The binder covers a surface formed by one helix of the target, the acidic loop leading into it, and a neighboring loop from much later in the chain, together with the start of the helix that follows. The target is an unannotated protein from Nocardioides sp., and the sequence shown may be just one domain of it. The binder is an antibody Fv, numbered sequentially along each chain.

Target: MNQDGAPILLVAEDDPDLLELLVAALRMTGHEVLAARDGMQALALLRSRPIDLAVLDVLMPRMTGLEVVREVRSDRSIDQPVLLMLSALCSRSDVRAGLIAGADDYLAKPFDLGELIDRVDVLLTERAVSVPSI

Starting design: VH: EVQLVESGGGLVRPGRSLRLSCTVSGFSLSKVIISWVRQAPGKGLEWISFISPEAHGGTKEYAASVKGRFTISRDDSKNIAYLQMNSLKTEDTAVYYCTRTVVFMSNKKWQYITAVWGQGTTVTVSS VL: DIQMTQSPSSLSASVGDRVTITCRTSQDIYNSLAWYQQKPGKAPKLLIFDARLLLTGVPSRFSGSGSGTVFTLTISSLQPEDFAAYYCQQSGTAPHTFGQGTRLEIK

This is the structural model for those sequences.
Amino acid sequence: MNQDGAPILLVAEDDPDLLELLVAALRMTGHEVLAARDGMQALALLRSRPIDLAVLDVLMPRMTGLEVVREVRSDRSIDQPVLLMLSALCSRSDVRAGLIAGADDYLAKPFDLGELIDRVDVLLTERAVSVPSI
Amino acid sequence: EVQLVESGGGLVRPGRSLRLSCTVSGFSLSKVIISWVRQAPGKGLEWISFISPEAHGGTKEYAASVKGRFTISRDDSKNIAYLQMNSLKTEDTAVYYCTRTVVFMSNKKWQYITAVWGQGTTVTVSS
Amino acid sequence: DIQMTQSPSSLSASVGDRVTITCRTSQDIYNSLAWYQQKPGKAPKLLIFDARLLLTGVPSRFSGSGSGTVFTLTISSLQPEDFAAYYCQQSGTAPHTFGQGTRLEIK
């Protein structure tokens, strides 16, 4: 969360045009949105920023989305974010691999921008219920 | 850096042919839709054609104003797209832009937007 | 083909003014509309897509609204760099037609 207690989102996507679409769509929710062009950038941001939810493409250069999930889930220094995967192929094996690696949900490509926003809103609501208020 | 650079414009007489090239860099042509948009002097933008990736069927679409005279194509191994313009008319005089078109779904509808534009190449058709 | 009609065709305005440009379509295109800005001698630049989503880097004074057959582009407080031509484009059906354009000029 940022200083105002609002969620901070990350989007990781190597296609620059799809990244721009995802960022624009998620900013309509009123949240701060950070962008990464590959898995290495995504992981660096996940380690250095208080990210509440990350949208990760499965296939990225330098480090895949699945590798990012594994690294985040094994890093005890990070407040664990919600991890939503984007999959170019809707195979059951891709979904299963993401869930085994520790992802919270997936969305198949091609996806509807409205569906993405709705899924993110649901996941953030579930996170807020799971985190004790102080 | 993502770039599209058009080339092959020039002065031609009516009835002749010209081929425009669009050289892309900073991304693989094989994964993207390429569109051509033109603008006649002092006029608005006119969409003329697109070609989809081979993985999406290599679909080609044309505006009525150029259909049957213009042919869009791509050579993914060279990262070059082409617009072959035959039977040129004076009304084909324009700046021709090569563009990278992004496709996405929203509200259960497919949409196509032109996120990246080349600098344009000028074609003048004059007797 | 879907006809796209922009109004006004040209407009004179002062810095600080609120400006609205309308795009009307001959058929329902749902939200499949984009807005472009073009300055003289330059390639067009995408501003808004999906009728209302701002591309990253586009100033928040730009907004889009509408659905179906009537759409608007609004500039809430005009700046000197906003004097340009503006085009709407539909992509619900090929050919992906543009509006005829609106030329926004300094008064």
């Amino acid at each position: 969360m940022n200083q105002d207690g609002a969620p901070i989102l990350l989007v990781a996507e190597d296609d620059p045009d799809l990244l721009e679409l995802l960022v624009a769509a998620l900013r309509m929710t009123g949240h701060e949105v950070l962008a990464a062009r590959d898995g290495m950038q995504a992981l660096a941001l996940l380690r250095s920023r208080p990210i509440d939810l990350a949208v990760l493409d499965v296939l990225m250069p330098r480090m895949t989305g699945l590798e990012v999930v594994r690294e985040v889930r094994s890093d005890r220094s990070i407040d664990q974010p919600v991890l939503l995967m984007l999959s170019a192929l809707c195979s059951r094996s891709d979904v299963r691999a993401g869930l085994i690696a520790g992802a919270d949900d997936y969305l198949a490509k091609p996806f509807d921008l409205g569906e993405l926003i709705d899924r993110v809103d649901v996941l953030l609501t579930e996170r807020a219920v799971s985190v004790p208020s102080i | 850096e993502v770039q599209l650079v058009e080339s092959g414009g020039g002065l031609v007489r009516p009835g002749r042919s010209l081929r425009l090239s669009c050289t892309v860099s900073g991304f693989s042509l094989s994964k993207v839709i390429i569109s051509w948009v033109r603008q006649a002097p002092g006029k608005g933008l006119e969409w003329i054609s697109f070609i989809s990736p081979e993985a999406h069927g290599g679909t080609k679409e044309y505006a009525a104003s150029v259909k049957g005279r213009f042919t869009i194509s791509r050579d993914d191994s060279k990262n070059i797209a082409y617009l072959q313009m035959n039977s040129l008319k004076t009304e084909d005089t324009a700046v021709y832009y090569c563009t990278r078109t992004v496709v996405f779904m929203s509200n259960k509808k497919w949409q196509y937007i032109t996120a990246v534009w080349g600098q344009g190449t000028t074609v003048t058709v004059s007797s | 083909d879907i006809q796209m009609t922009q109004s006004p065709s040209s407009l004179s305005a002062s810095v600080g003014d609120r400006v609205t440009i309308t795009c009307r379509t001959s058929q329902d295109i749902y939200n499949s509309l984009a807005w472009y800005q073009q300055k003289p001698g330059k390639a067009p630049k995408l501003l808004i897509f999906d009728a209302r989503l701002l591309l990253t880097g586009v100033p928040s004074r730009f907004s889009g609204s509408g659905s179906g057959t009537v759409f608007t582009l609004t500039i809430s407080s005009l700046q000197p760099e906003d004097f340009a031509a503006y085009y709407c484009q539909q992509s619900g059906t090929a050919p992906h037609t543009f509006g005829q354009g609106t030329r926004l000029e300094i008064k």

All structures and changes in binding described here are computed, not measured. Each variant is built from and compared with the parent, the best design up to that point. Binder residues are labeled heavy-chain or light-chain.

## Light-chain T56D

Light-chain T56, in CDR-L2, grazes target E20, V23 and R27. Taken alone, the T56D variant is predicted to bind far less tightly than the parent. It cannot be placed reliably on the target. Aspartate could in principle pair with R27, but repulsion from E20 may outweigh that. T56 stays.

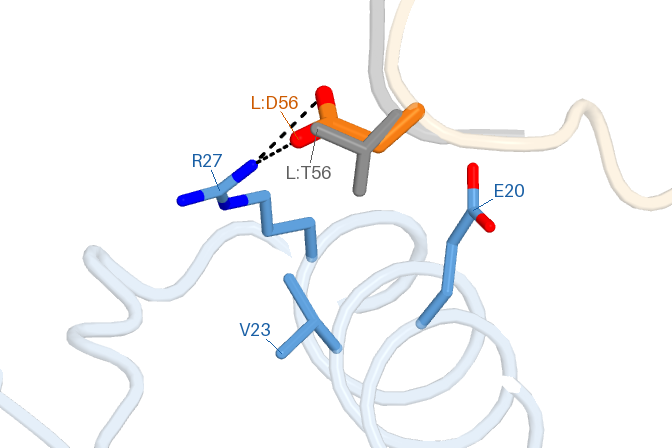
Light-chain T56D beside target E20, V23 and R27, with the old side chain gray, the new one orange and target residues blue. Each close-up shows one of several predicted models, with close polar atoms joined by dashes; some don't hold up in repeat predictions, and the text doesn't count them.

## Light-chain N31S

Light-chain N31, in CDR-L1, has no consistent contact with the target. Against the parent, the N31S variant roughly ties on predicted affinity. Serine makes no lasting contact either, although light-chain R52 settles against target M28. A small polar swap away from the interface probably matters little, and N31 is kept.

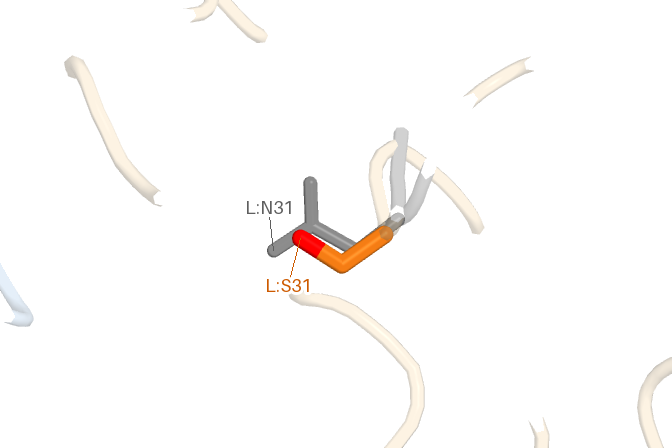
Light-chain N31S, with no target residue close enough to be drawn.

## Heavy-chain M105Y and S106V

In CDR-H3, heavy-chain M105 lies against target D112 and forms a backbone-to-backbone hydrogen bond with target L113, while heavy-chain S106 brushes both. With M105Y and S106V, the design is expected to be a far poorer binder than the parent. No dependable pose emerges. A rigid ring or a branched side chain could distort the backbone that meets the target loop, but their effects cannot be separated. Both mutations are dropped.

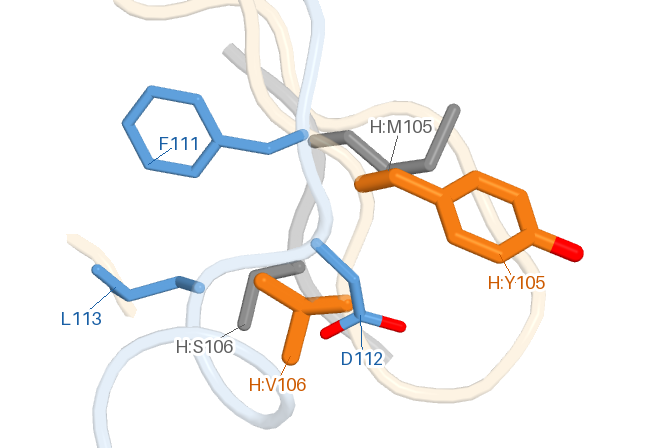
Heavy-chain M105Y and S106V near target F111, D112 and L113.

## Heavy-chain R100Y

Heavy-chain R100, in CDR-H3, forms salt bridges with target D15 and D17 and also rests against D17. The R100Y variant is predicted to bind much less tightly than the parent. Its position on the target becomes uncertain. Tyrosine offers bulk and a hydroxyl but no positive charge, which likely leaves the aspartates without a suitable partner. R100 stays.

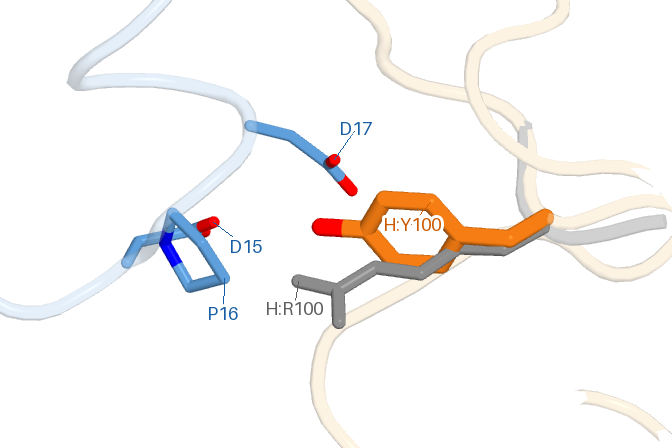
Heavy-chain R100Y, overlaid on the parent's pose, near target D15, P16 and D17.

## Light-chain D50S and R52K

In CDR-L2, light-chain D50 makes slight contact with target L113, as light-chain R52 does with target M28. Against the parent, the variant with D50S and R52K loses heavily on computed affinity. It has no trustworthy pose. Such light contacts do not explain so large a loss, and neither mutation can be singled out. Both are discarded.

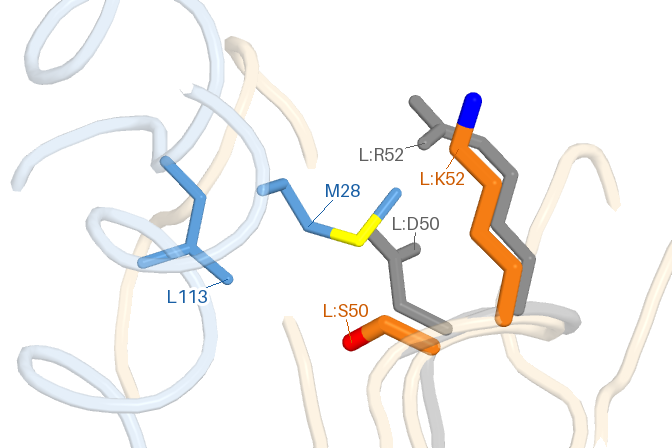
Light-chain D50S and R52K, overlaid on the parent's pose, near target M28 and L113.

## Heavy-chain V116Y and light-chain L53W

Heavy-chain V116, in CDR-H3, makes no regular target contact, while light-chain L53, in CDR-L2, sits against target A25 and M28. V116Y with L53W gives a much poorer predicted binder than the parent. The complex cannot be modelled with confidence. Tryptophan may be too large to fit against the helix, though the tyrosine could also disturb the base of CDR-H3. Neither is kept.

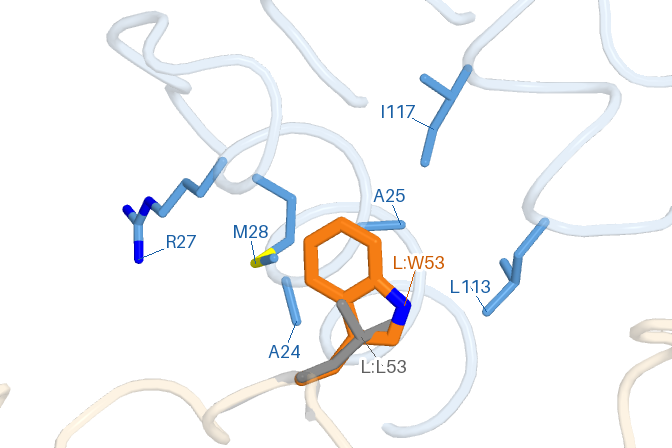
Light-chain L53W, overlaid on the parent's pose, near target A24, A25, R27, M28, L113 and I117.

## Heavy-chain V102I and light-chain L53I

Heavy-chain V102, in CDR-H3, touches target D17 and L21, and light-chain L53 touches target A25 and M28. The variant with V102I and L53I is predicted to bind more tightly than the parent. Heavy-chain I102 keeps the same partners, and light-chain I53 adds target A24 to its own. These modest changes in nonpolar size and shape plausibly improve the fit along the helix, although neither can be credited alone. Both enter the new parent.

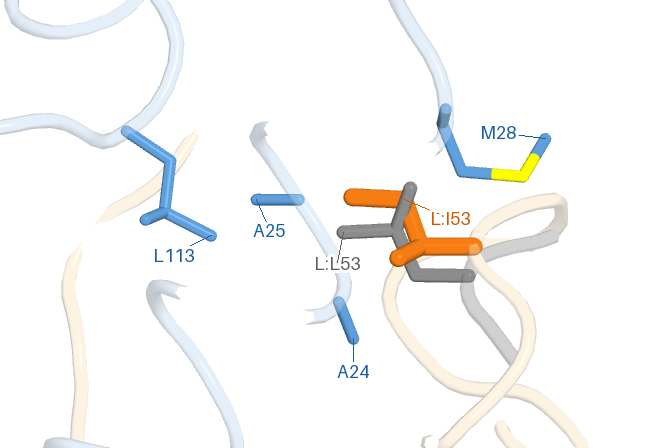
Light-chain L53I near target A24, A25, M28 and L113.

## Light-chain F49E

Light-chain F49, a framework residue, lies against target L21 and A24. Against the parent, the F49E variant loses by a wide margin on predicted affinity. It finds no convincing placement. Glutamate removes the aromatic ring and would bury a charge against nonpolar side chains, which probably accounts for the loss. F49 stays.

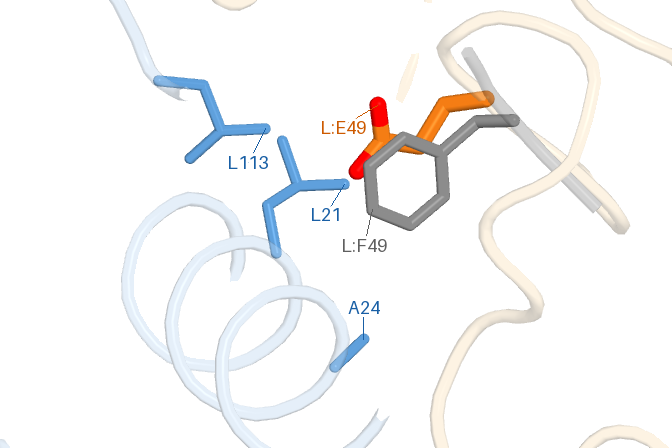
Light-chain F49E near target L21, A24 and L113.

## Light-chain I53T

Light-chain I53 covers target A24, A25 and M28. I53T makes for a poorer predicted binder than the parent. Threonine still reaches A24 and M28 but loses A25. It is branched like isoleucine, yet shorter and more polar, so it likely covers this hydrophobic patch less well. I53 is retained.

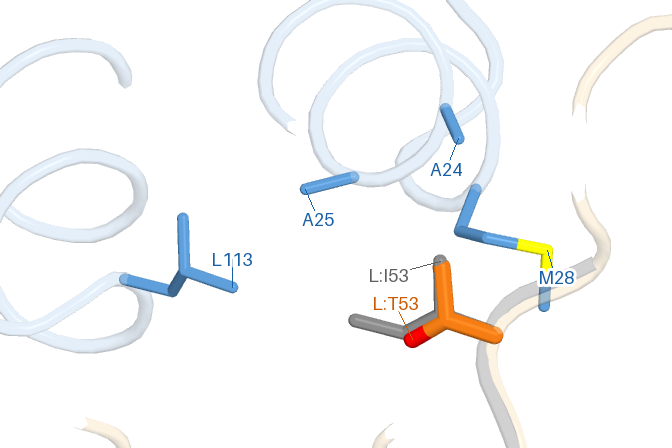
Light-chain I53T near target A24, A25, M28 and L113.

## Heavy-chain S106K

Heavy-chain S106 only skims target D112 and L113. Taken alone, the S106K variant is expected to bind less tightly than the parent. Lysine leans on L113 but forms no salt bridge with D112, so a nearby acid is no guarantee of a charge pair. This position may prefer a small residue, which would also fit the earlier double mutation containing S106V. Serine stays.

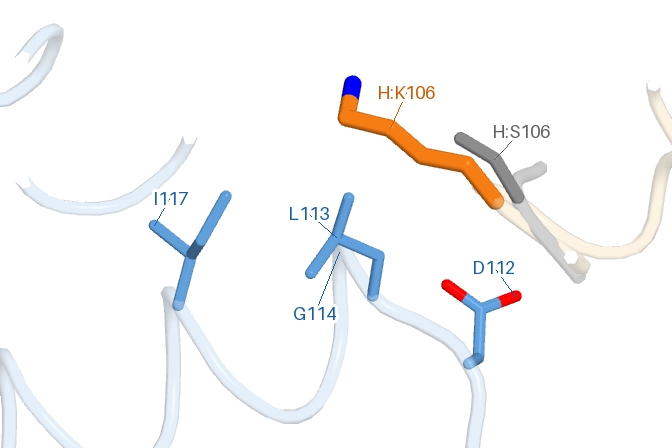
Heavy-chain S106K near target D112, L113, G114 and I117.

## Heavy-chain A115V

Heavy-chain A115, in CDR-H3, has no persistent contact with the target. Against the parent, the A115V variant wins by a large margin on predicted affinity. Valine reaches target D17 and L21. Elsewhere, heavy-chain F27 now meets target D15, and heavy-chain I102 meets target L18. The added methyl groups seem to fill a gap and seat the heavy chain more closely on the helix. This variant becomes the parent.

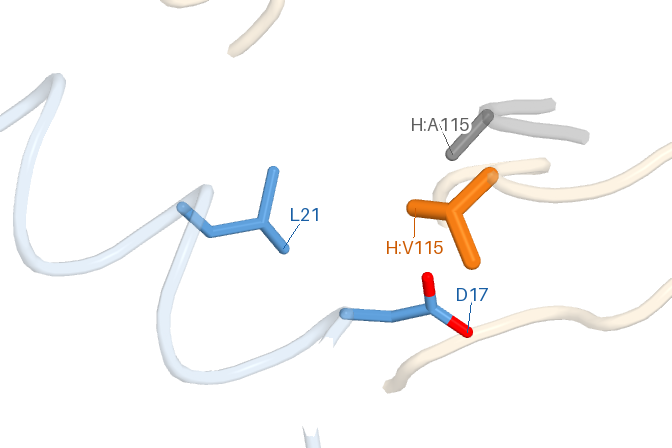
Heavy-chain A115V beside target D17 and L21.

## Heavy-chain N107L

Heavy-chain N107, in CDR-H3, hydrogen-bonds to target D112 through its backbone. With N107L, predicted binding is about on par with the parent. Leucine keeps the same bond, probably because a main-chain interaction depends little on the side chain. The parent keeps N107.

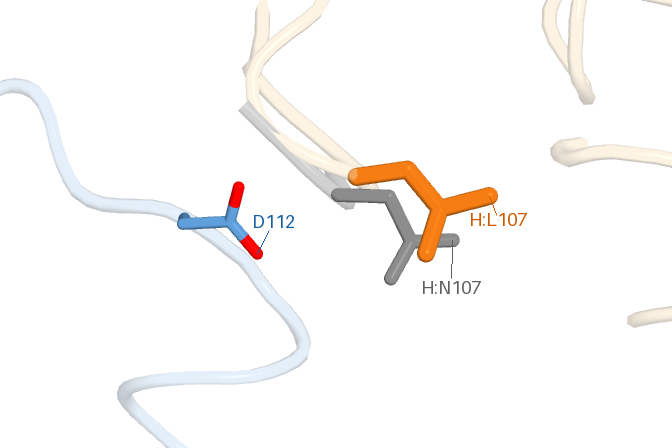
Heavy-chain N107L beside target D112.

## Heavy-chain F104L

Heavy-chain F104, in CDR-H3, contacts target L113 in the current parent. Taken alone, the F104L variant is predicted to bind more tightly than the parent. Leucine touches both L113 and target L21, restoring a contact that phenylalanine makes in the starting design. The smaller, more flexible side chain may fit better between these leucines now that its surroundings have changed. F104L is carried forward.

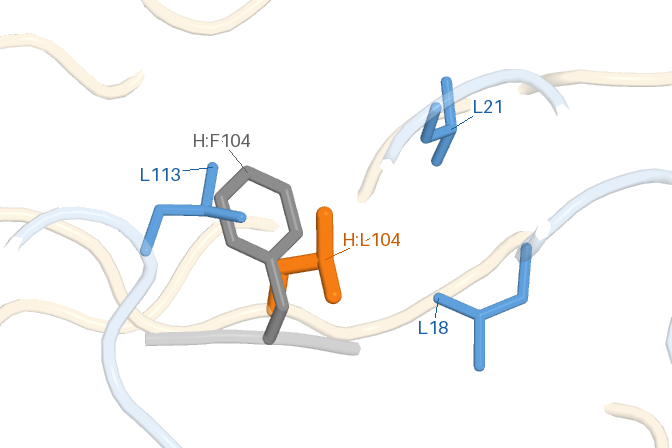
Heavy-chain F104L near target L18, L21 and L113.

## Light-chain R52M

Light-chain R52 now rests against target M28. Against the parent, the R52M variant essentially ties on computed affinity. Methionine keeps the M28 contact, suggesting that a long side chain serves here with or without a charge. R52 remains.

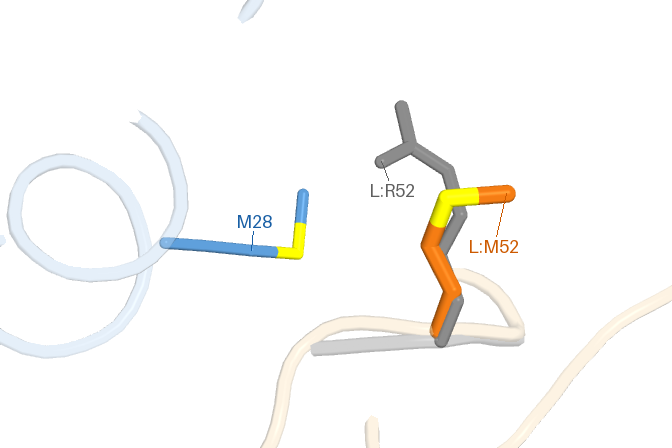
Light-chain R52M beside target M28.

## Heavy-chain F27V

Heavy-chain F27, in CDR-H1, lies against target D15 and P16. F27V leaves the design roughly level with the parent in predicted binding. Valine has no stable contact with the target, so the ring's contacts at this edge appear to contribute little. F27 is kept.

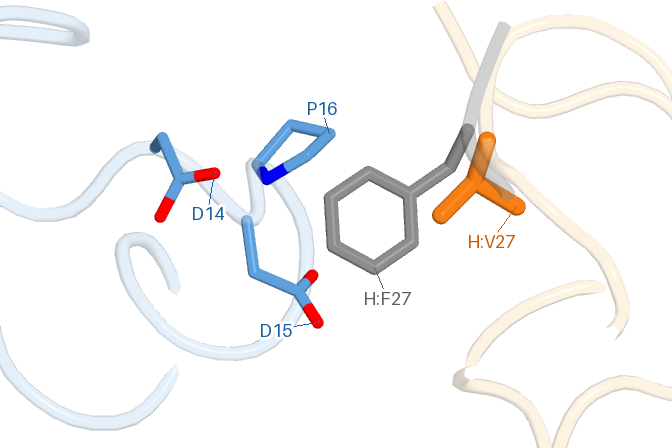
Heavy-chain F27V near target D14, D15 and P16.

## The final design and what the target favors

The best design is the parent formed by F104L. It carries heavy-chain V102I, F104L and A115V, plus light-chain L53I. It is predicted to bind far better than the starting design, and its interface is modelled with confidence.

Final design: VH: EVQLVESGGGLVRPGRSLRLSCTVSGFSLSKVIISWVRQAPGKGLEWISFISPEAHGGTKEYAASVKGRFTISRDDSKNIAYLQMNSLKTEDTAVYYCTRTIVLMSNKKWQYITVVWGQGTTVTVSS VL: DIQMTQSPSSLSASVGDRVTITCRTSQDIYNSLAWYQQKPGKAPKLLIFDARILLTGVPSRFSGSGSGTVFTLTISSLQPEDFAAYYCQQSGTAPHTFGQGTRLEIK

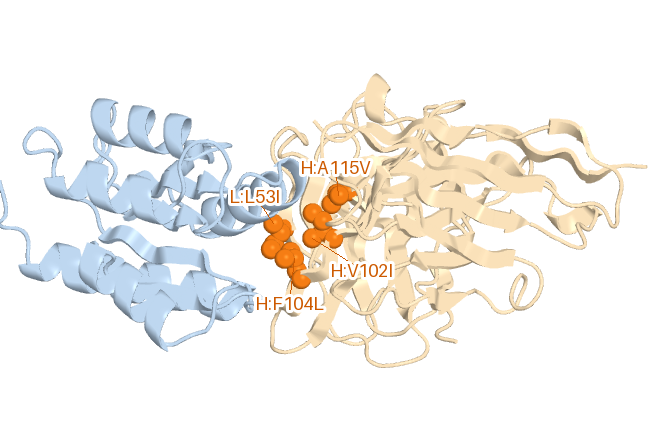
The whole final complex, with the target pale blue, the binder pale orange and the side chains that differ from the start as orange spheres.

The predictions favor close nonpolar coverage of the target helix. Target L21 is central, surrounded by heavy-chain I102, L104, I113 and V115 and light-chain F49. Medium-sized aliphatic side chains suit heavy-chain 102, 104 and 115, with valine at 115 giving the largest predicted gain. Light-chain 49 favors its aromatic ring over an acid, and light-chain 53 favors isoleucine over threonine against target A24, A25 and M28.

At the acidic end of the helix, target D15 and D17 call for the positive charge of heavy-chain R100. Around target D112 and L113, the favored arrangement keeps the backbone hydrogen bonds from heavy-chain M105, N107 and K108, with a small serine at heavy-chain 106. Light-chain T56 hydrogen-bonds to target R27 in the final model and is best left neutral.

The substitutions tried at heavy-chain 27 and 107 and light-chain 31 and 52 are tolerated on their own. The predictions disfavor removing the charge at heavy-chain 100, placing an acid at light-chain 49 or 56, and putting lysine at heavy-chain 106. Large aromatics at heavy-chain 105 and 116 or light-chain 53, and serine at light-chain 50, also warrant caution, although that evidence comes only from paired mutations.